Designing an antibody Fv against CV_3462

The binder covers a surface made of exposed strands, a neighbouring helical stretch and the loops around them on UPF0125 protein CV_3462 from Chromobacterium violaceum. Nothing here is measured: every structure and every outcome is a computed prediction.

Target sequence: MTEKLSVEVAYARPDRQWLVALTLPAGATALDAALASGILEACPELDRTALKLGVFGKAAKPDAALREHDRVEIYRPLLADPKEVRRQRAEAGKRMKKGG

Starting design: VH: QVQLVESGGGVVRPGRSLRLSCAASGFEFFMYFMNWVRQAPGKGLEWVAYITPSKKVQYYRDSVKGRFTISRDDSKNTLYLQMNSLRTEDTAVYYCARVRYRLISESLSGELIDVWGLGTTVTVSS VL: DIVMTQSPLSLSVTPGEPASISCRSSQSLVDSFGIINLDWYLQKPGHSPQLLIYLASKRYSGVPDRFSGSGSGTEYTLKISRVEAEDVGVYYCMQNLQVPWTFGQGTKLEIK

Predicted complex (target, then binder):
């Protein structure tokens, strides 16, 4: 018996789509799946601190527990501007004021 | 530069408690699955515990279940191991270790333990 | 628990000669997606472990190409094509197919 779940993580943008299979420990959440997919490394436009997630087409809390064969969907935020994200990273070394 | 530094080890008598800390730097700690792995003097590596980024899943080797608690504080970039009811067989160097996932193809994610800490020594003796 | 068995447990090699380390698991490490959940680590004397090979055969960043991994199912091999002095230490295989994650006993490599 394996203690792992077989799940998929999907993400789409106009030029490309990802559908990534992975295994996770039982009890893993939608957030765990999104972070384990490797998609965030490939897609710098995604805000890792504020991911918008769904399961089978419905919005899901990051803490939602997954079941065998679930598909987690990472939503592309409409307010995220890829040009602005790249610009913010170029300026991040200056560490302009953030909350905290 | 990615770094993990453990602390909190020491010499204690059986039945006592210790809390280990692992300070992470050079990466976004909150994104990573984390482990504790130990190594008794002159012996091999032994996995101890595992925690997910969501903190909703913790796994422990059987010999430590009920005695050890893995936890994390993402605001402090710190992994913890609370060790209660220590026994002589818990004597070891304790490493924290980072789990990374990466795309290994367009449709498959792979898991690897790519960064290990420096280790902290726990000695449990009468 | 998945038992990981390494052989040999100790290996003494003349510099420039090849070395081969075997690892056997008590059950297949291949999951339903075809991922081989087998890693190799080196622990140099006085140091923490470092990743060499993941997914049975993929070299981690910075690992020289004289290291190679192979195998599937229950049998795996780490090969060093030409051993160098810096390769001394203890080599471990590890499975992460299921908890508890388990290591082999280790293979100590020394220079003759």
């Amino acid at each position: 018996m394996t203690e792992k779940l077989s799940v998929e993580v999907a993400y789409a943008r106009p030029d490309r789509q990802w559908l990534v299979a992975l295994t996770l420990p039982a009890g893993a959440t939608a957030l765990d799946a999104a972070l384990a997919s490797g998609i965030l490394e490939a897609c710098p436009e995604l805000d890792r601190t504020a991911l918008k997630l769904g399961v089978f087409g419905k919005a899901a809390k990051p803490d939602a527990a997954l079941r065998e064969h679930d598909r987690v969907e990472i939503y592309r935020p409409l307010l995220a501007d890829p040009k602005e994200v790249r610009r913010q990273r170029a300026e991040a070394g200056k560490r302009m004021k953030k909350g905290g | 530069q990615v770094q993990l530094v453990e602390s909190g080890g020491g010499v204690v008598r059986p039945g006592r408690s210790l809390r280990l800390s692992c300070a992470a730097s050079g990466f976004e700690f909150f994104m990573y699955f984390m482990n504790w792995v130990r190594q008794a003097p002159g012996k091999g590596l032994e996995w101890v515990a595992y925690i997910t980024p969501s903190k909703k899943v913790q796994y422990y080797r059987d010999s430590v279940k009920g005695r050890f608690t893995i936890s994390r504080d993402d605001s402090k970039n710190t992994l913890y191991l609370q060790m209660n009811s220590l026994r002589t067989e818990d004597t070891a160097v304790y490493y924290c270790a980072r789990v990374r996932y990466r795309l290994i193809s367009e449709s498959l994610s792979g898991e690897l333990i790519d960064v290990w800490g420096l280790g902290t020594t726990v000695t449990v003796s009468s | 628990d998945i038992v990981m068995t390494q052989s040999p447990l100790s290996l003494s090699v003349t510099p420039g000669e090849p070395a081969s380390i075997s690892c056997r698991s008590s059950q297949s490490l291949v999951d339903s997606f075809g991922i081989i959940n087998l890693d190799w680590y080196l622990q140099k004397p006085g140091h923490s472990p470092q990743l060499l090979i993941y997914l049975a055969s993929k070299r981690y960043s910075g690992v020289p190409d004289r290291f190679s991994g192979s195998g599937s199912g229950t049998e795996y091999t780490l090969k060093i094509s030409r051993v160098e002095a810096e390769d001394v230490g203890v080599y471990y295989c590890m499975q992460n197919l299921q908890v508890p994650w388990t290591f082999g006993q280790g293979t100590k490599l020394e220079i003759k």

Residues are numbered sequentially along each chain, not by an antibody scheme. Binder residues are marked heavy-chain or light-chain, and all other numbered residues belong to the target. Each candidate is made from the incumbent, the best design so far.

Candidate 1 changes heavy-chain Val57 to Leu and light-chain Phe33 to Ile. The valine rests on Pro25 and Gly27, and the phenylalanine covers Ser6 and Ala21 through Thr23. Should I expect a better binder if I order it?

Prediction: No, an equivalent one. Leucine keeps both contacts and isoleucine loses only Ser6, suggesting that both sites accept other hydrophobic shapes.

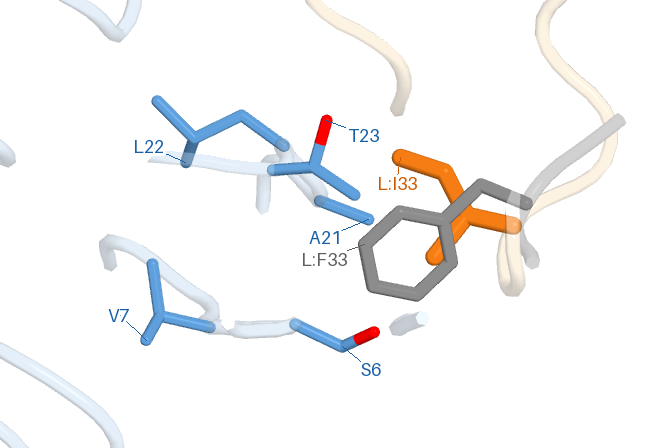
Light-chain Phe33 to Ile, with the old side chain gray, the new one orange, and target residues including Ser6 and Ala21 blue. Only one of the repeated predictions is pictured each time, with dashes for its possible hydrogen bonds; the text goes by what most predictions agree on, which may be fewer bonds.

Candidate 2 changes heavy-chain Tyr59 to Phe, heavy-chain Ser107 to Pro and light-chain Gln98 to Leu. The tyrosine lies on Pro25 and hydrogen-bonds to the Ala26 backbone, the serine pairs backbone to backbone with Ala21, and the glutamine grazes Met1 and Thr2. Does predicted binding go down?

Prediction: Yes, sharply, and the binder cannot be placed reliably. Proline lacks an amide hydrogen and may disrupt the pairing with Ala21, although the other replacements could contribute.

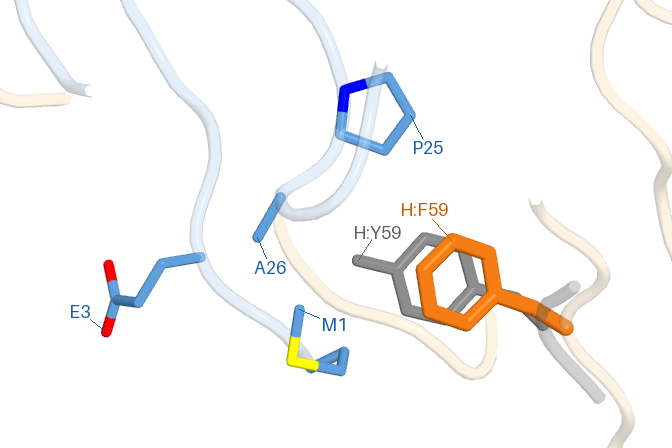
Heavy-chain Tyr59 to Phe, with target Pro25 and Ala26.

Candidate 3 changes heavy-chain Met31 to Phe and light-chain Phe33 to Asn. The methionine touches Leu35, Leu40 and Arg48, and the light-chain ring covers Ser6 and Ala21 through Thr23. Does modelled binding stay intact?

Prediction: Yes, essentially untouched. The new phenylalanine keeps Leu35 and Arg48, while asparagine only brushes the strand, so the light-chain ring appears dispensable here.

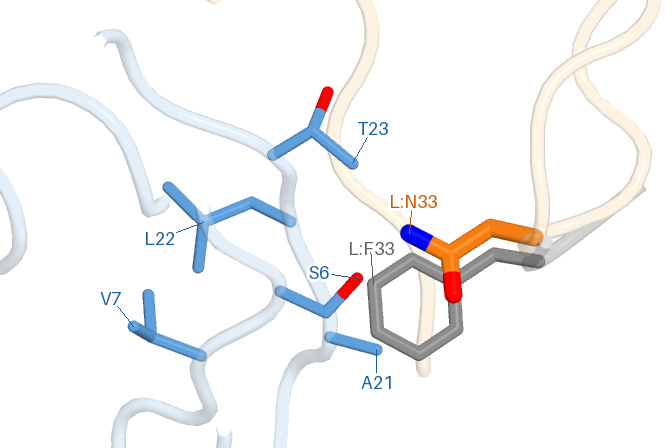
Light-chain Phe33 to Asn, with target Ala21, Leu22 and Thr23.

Candidate 4 changes heavy-chain Tyr101 to Phe and light-chain Phe33 to Tyr. The former touches Ala36, the latter Ser6 and Ala21 through Thr23. Is it expected to bind more strongly than the incumbent, or more weakly?

Prediction: More strongly, and it becomes the incumbent. The new phenylalanine reaches Leu24 as well as Ala36, and the new tyrosine adds a hydrogen bond to the Val7 backbone. Either the nonpolar packing or the added bond could be responsible.

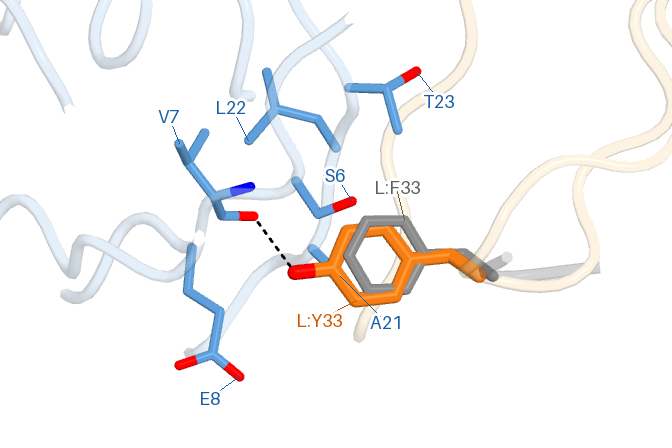
Light-chain Phe33 to Tyr, with target Ser6, Val7 and Ala21.

Candidate 5 changes heavy-chain Pro53 to Ala and heavy-chain Ser109 to Leu. The proline sits against Leu35, while the serine touches Ser37 and bonds to the backbones of Ala21 and Ala36. Is this neutral for predicted binding?

Prediction: No, it is beneficial, and both replacements are kept. The alanine backbone bonds to Asp32. Leucine gives up the Ala36 bond but keeps the Ala21 pairing and reaches Val20 and Leu22, a hydrophobic patch that plausibly suits it.

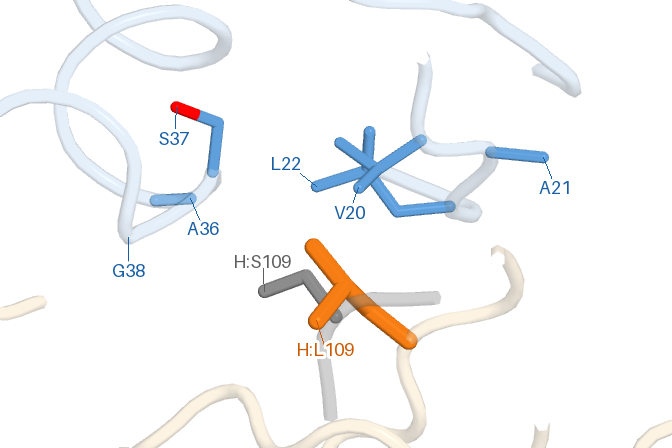
Heavy-chain Ser109 to Leu, with target Val20, Leu22 and Ser37.

Candidate 6 changes heavy-chain Leu109 to Ile and light-chain Ile35 to Gln. The leucine contacts Val20, Leu22 and Ser37 and pairs with Ala21; the light-chain residue has no lasting contact. Would ordering this be expected to get me a better binder?

Prediction: No, a worse one. The new isoleucine keeps the packing but loses the Ala21 bond, glutamine stays off the target, and the binder shifts. Branching next to the backbone may hinder the pairing, though an indirect light-chain effect is possible.

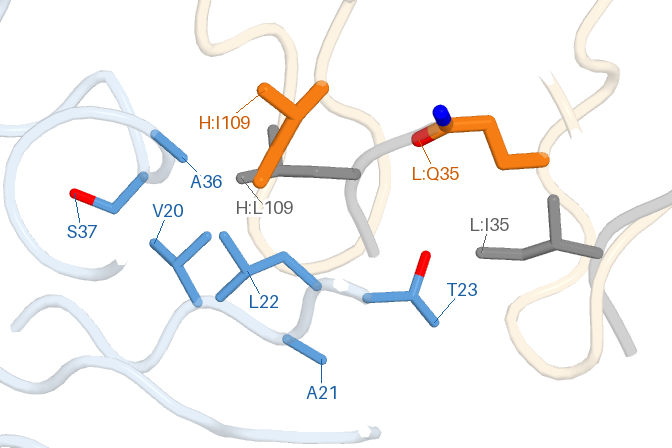
Heavy-chain Leu109 to Ile and light-chain Ile35 to Gln, with target Val20 through Thr23.

Candidate 7 changes heavy-chain Tyr32 to His, light-chain Ser32 to Lys and light-chain Pro100 to Ser. The tyrosine hydrogen-bonds to Glu41 and the serine to Ser6, while the proline has no regular partner. Does computed binding fall?

Prediction: No, it rises instead, and all three are carried forward. Lysine forms a salt bridge with Glu68 and bonds to the Lys4 backbone; the other two make no persistent contact. Charge pairing is a possible reason, but it is not tested alone.

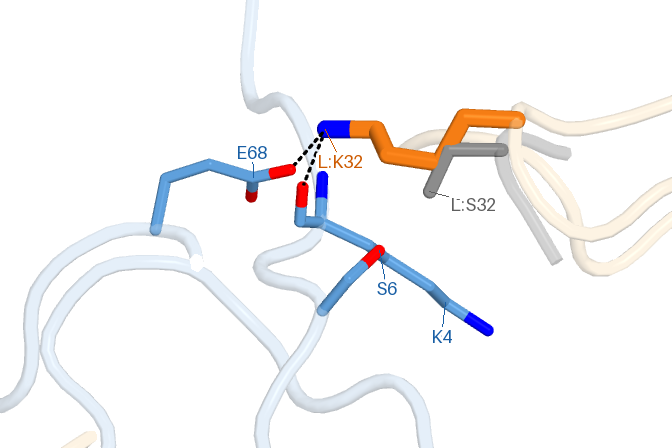
Light-chain Ser32 to Lys, with target Lys4, Ser6 and Glu68.

Candidate 8 changes heavy-chain Ser107 to Leu, light-chain Lys32 to Ala and light-chain Tyr33 to Ala. The serine pairs with Ala21, the lysine holds Lys4 and Glu68, and the tyrosine covers Ser6 and Ala21. Does predicted binding survive?

Prediction: Yes, about unchanged. Leucine keeps the pairing and adds Leu19, while the alanines lose nearly all contact. The new packing may offset the losses, or those light-chain contacts may count for little.

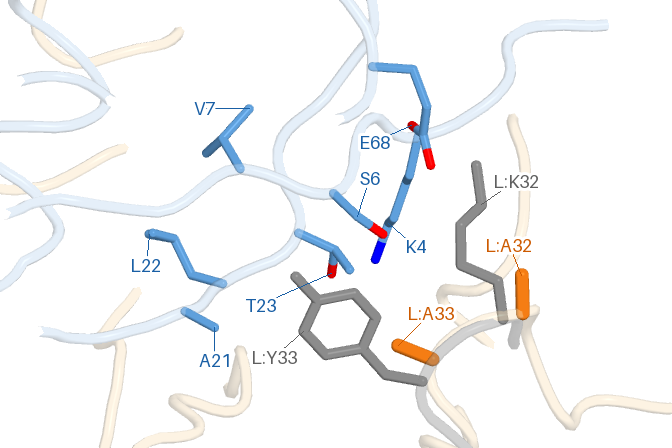
Light-chain Tyr33 to Ala and light-chain Lys32 to Ala, with target Ser6, Ala21 and Glu68.

Candidate 9 changes heavy-chain Phe101 to Tyr, heavy-chain Leu109 to His and light-chain Leu97 to Tyr. The heavy-chain pair covers Val20, Leu22, Leu24, Ala36 and Ser37, and the light-chain leucine skims Lys4. Which describes it better, a stronger predicted binder or a weaker one?

Prediction: A weaker one. The heavy-chain tyrosine bonds to the Thr23 backbone and the light-chain one to Glu3, but histidine loses Ser37. Its polar ring may be a poor match for Val20 and Leu22.

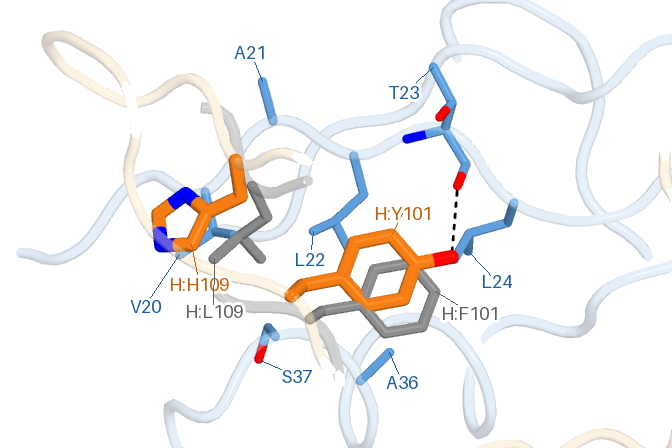
Heavy-chain Leu109 to His and heavy-chain Phe101 to Tyr, with target Val20, Leu22 and Leu24.

Candidate 10 changes heavy-chain Ser54 to Ile and light-chain Val99 to Gln. The serine hydrogen-bonds to Thr29 and Asp32 and touches Leu31; the valine grazes Met1 and Thr2. Is the change neutral for modelled binding?

Prediction: No, it is detrimental. Isoleucine lies against Leu31, Asp32 and Leu35, glutamine meets Thr2, and the binder moves. The extra packing probably fails to repay the loss of the serine hydroxyl's bonds.

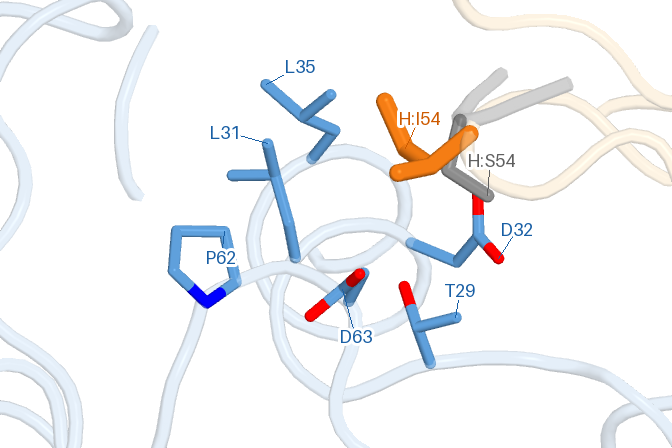
Heavy-chain Ser54 to Ile, with target Thr29, Leu31 and Asp32.

Candidate 11 changes heavy-chain Met31 to Lys and heavy-chain Arg100 to His. The methionine now rests on Glu41, and the arginine has no stable contact. If I order it, can I expect an improvement?

Prediction: No, an equivalent binder. Lysine forms a salt bridge with Glu41, and histidine stays unengaged. A surface charge pair may gain little over contact with water.

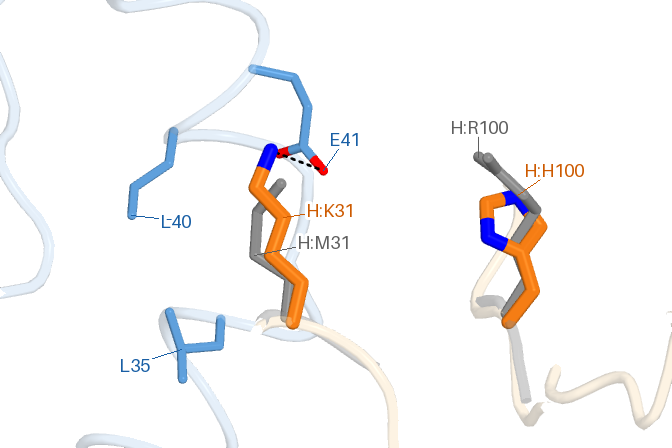
Heavy-chain Met31 to Lys and heavy-chain Arg100 to His, with target Leu35, Leu40 and Glu41.

Candidate 12 changes heavy-chain Phe101 to Tyr, heavy-chain Leu109 to Ser and light-chain Tyr33 to His. The heavy-chain pair covers the patch around Leu22, and the light-chain tyrosine touches Ser6 and Ala21. Does predicted binding drop?

Prediction: No, it stays level. The heavy-chain pair loses its packing on Val20, Leu22 and Leu24, but serine keeps the Ala21 pairing and regains the Ala36 bond, and histidine bonds to Ser6. These polar contacts may compensate.

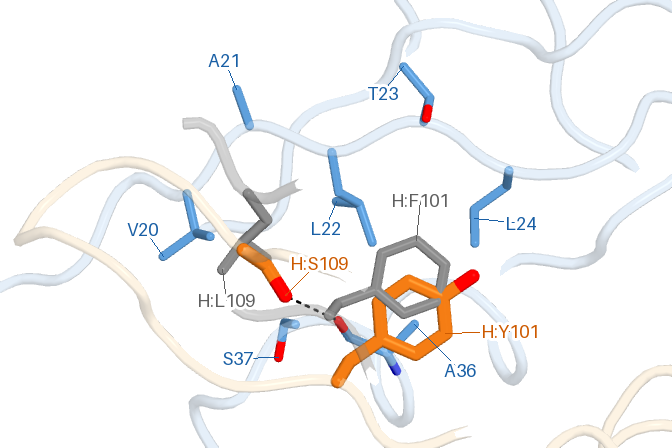
Heavy-chain Leu109 to Ser and heavy-chain Phe101 to Tyr, with target Ala21, Leu22 and Ala36.

Candidate 13 changes heavy-chain Phe101 to Arg, heavy-chain Leu109 to Gln and light-chain Lys32 to Tyr. The first two cover Val20, Leu22, Leu24 and Ala36, and the lysine engages Lys4 and Glu68. Is computed binding left intact?

Prediction: No, it is severely impaired, and no trustworthy arrangement of the complex emerges. Placing a charged and a polar side chain together on the hydrophobic patch is the likeliest cause.

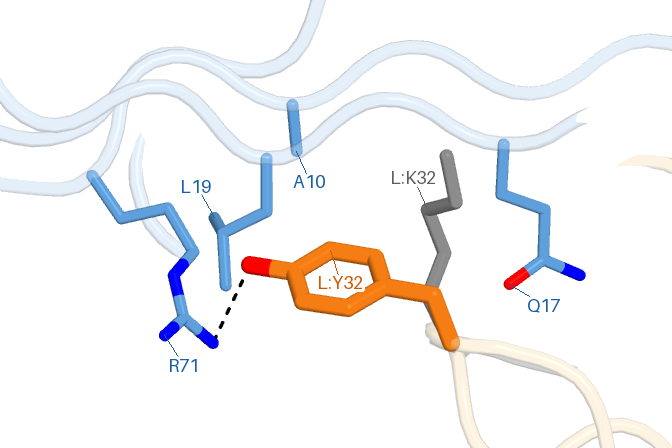
Light-chain Lys32 to Tyr, with the incumbent overlaid on the candidate's pose, showing target Ala10, Gln17, Leu19 and Arg71.

Candidate 14 changes heavy-chain Phe101 to Tyr and light-chain Lys32 to Ser. The ring touches Leu22, Leu24 and Ala36, and the lysine holds Lys4 and Glu68. Is the modelled binder stronger or weaker than the incumbent?

Prediction: Neither; it is equivalent. Tyrosine keeps the packing and bonds to the Thr23 backbone, while serine bonds to Ser6. Either ring seems to fit, and the Glu68 salt bridge looks optional.

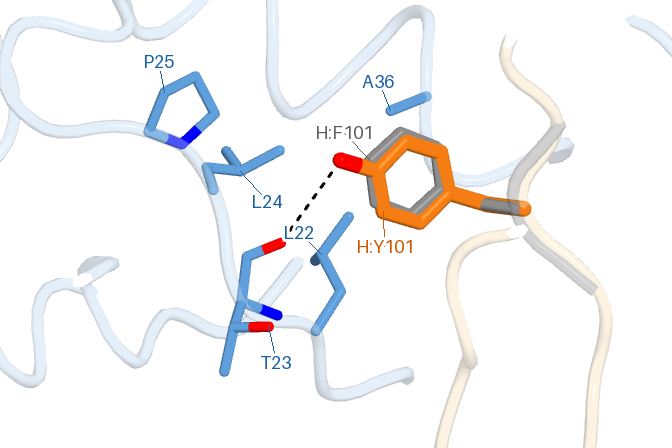
Heavy-chain Phe101 to Tyr, with target Leu22, Thr23, Leu24 and Ala36.

Candidate 15 changes heavy-chain Ser54 to Asn, heavy-chain Leu108 to Ile and light-chain Asn37 to Asp. The serine bonds to Thr29 and Asp32, the leucine rests on Ala21, and the asparagine brushes Lys4. Is the predicted effect neutral?

Prediction: No, it is harmful. The new asparagine bonds to Thr29 and Asp63 but holds Asp32 only through its backbone. Isoleucine scarcely reaches Ala21, and aspartate has no steady partner. Losing the side-chain bond to Asp32 may matter, as in candidate 10, though the looser Ala21 contact could too.

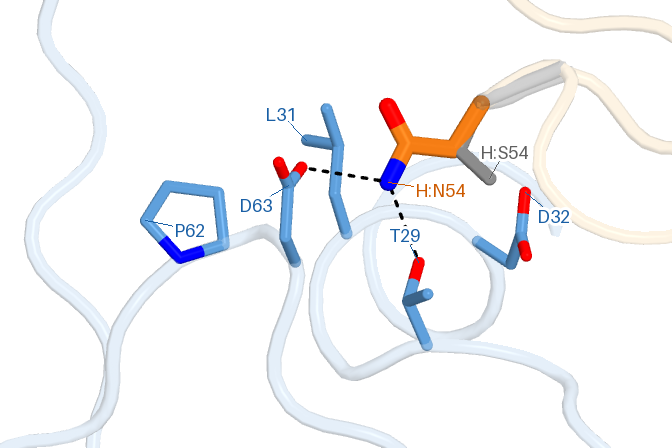
Heavy-chain Ser54 to Asn, with target Thr29, Asp32 and Asp63.

Candidate 16 changes heavy-chain Met31 to Phe and heavy-chain Ser107 to Gly. The methionine touches Glu41, and the serine pairs with Ala21. Would ordering it give me a better predicted binder?

Prediction: No, a comparable one. Phenylalanine spreads over Leu35, Leu40 and Glu41, while glycine lets the Ala21 bond go and the Glu68 salt bridge lapses. Gains and losses may cancel.

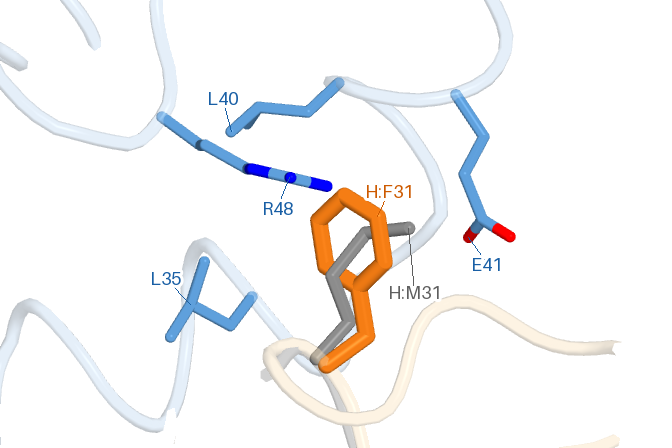
Heavy-chain Met31 to Phe, with target Leu35, Leu40 and Glu41.

Candidate 17 changes light-chain Lys32 to Ser and light-chain Tyr33 to His. The lysine engages Lys4 and Glu68, and the tyrosine lies on Ser6 and Ala21. Is binding expected to go down?

Prediction: No, it holds level. Serine makes only glancing contact, while histidine bonds to Ser6 and touches Thr23. This part of the interface again appears tolerant.

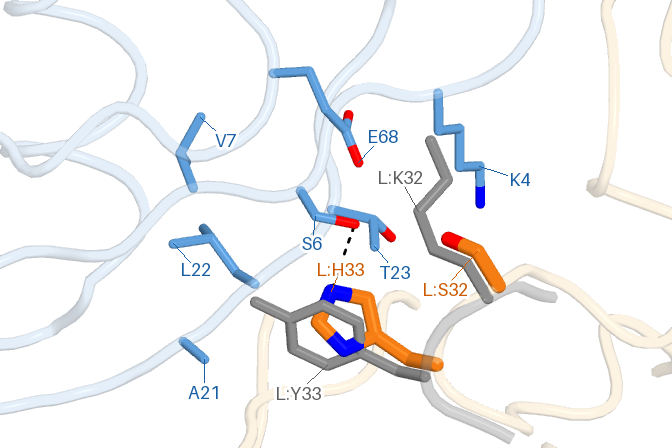
Light-chain Tyr33 to His and light-chain Lys32 to Ser, with target Ser6, Thr23 and Glu68.

The best design overall is candidate 7, which is predicted to bind far better than the starting design. Its heavy-chain replacements are Tyr32 to His, Pro53 to Ala, Tyr101 to Phe and Ser109 to Leu. Its light-chain replacements are Ser32 to Lys, Phe33 to Tyr and Pro100 to Ser.

Final design: VH: QVQLVESGGGVVRPGRSLRLSCAASGFEFFMHFMNWVRQAPGKGLEWVAYITASKKVQYYRDSVKGRFTISRDDSKNTLYLQMNSLRTEDTAVYYCARVRFRLISESLLGELIDVWGLGTTVTVSS VL: DIVMTQSPLSLSVTPGEPASISCRSSQSLVDKYGIINLDWYLQKPGHSPQLLIYLASKRYSGVPDRFSGSGSGTEYTLKISRVEAEDVGVYYCMQNLQVSWTFGQGTKLEIK

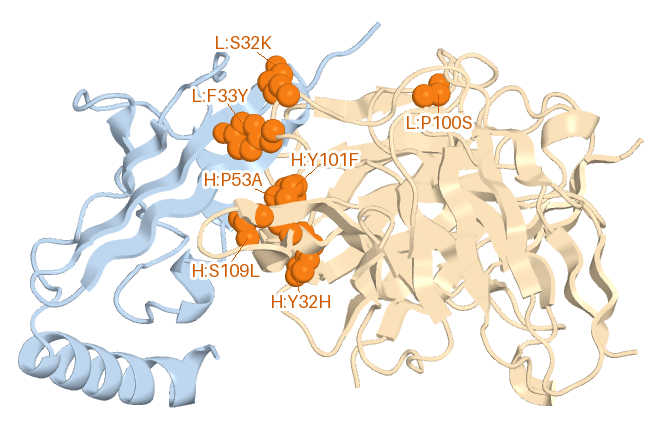
The final complex, with the target pale blue, the binder pale orange, and side chains that differ from the start as orange spheres.

What does this target want from a binder? Because the replacements come in groups, preferences at single positions are inferences. The predictions favor an aromatic ring at heavy-chain 101 and leucine at heavy-chain 109, together covering Val20, Leu22, Leu24 and Ala36, with the backbone of their loop paired to Ala21. Serine is a workable alternative at heavy-chain 109. They also favor a small hydroxyl side chain at heavy-chain 54, bonded to Thr29 and Asp32. Heavy-chain 31, light-chain 32 and light-chain 33 accept varied chemistry.

The predictions disfavor designs with isoleucine or histidine at heavy-chain 109, or with isoleucine or asparagine at heavy-chain 54. The largest predicted losses accompany proline at heavy-chain 107, and arginine and glutamine placed together over the hydrophobic patch.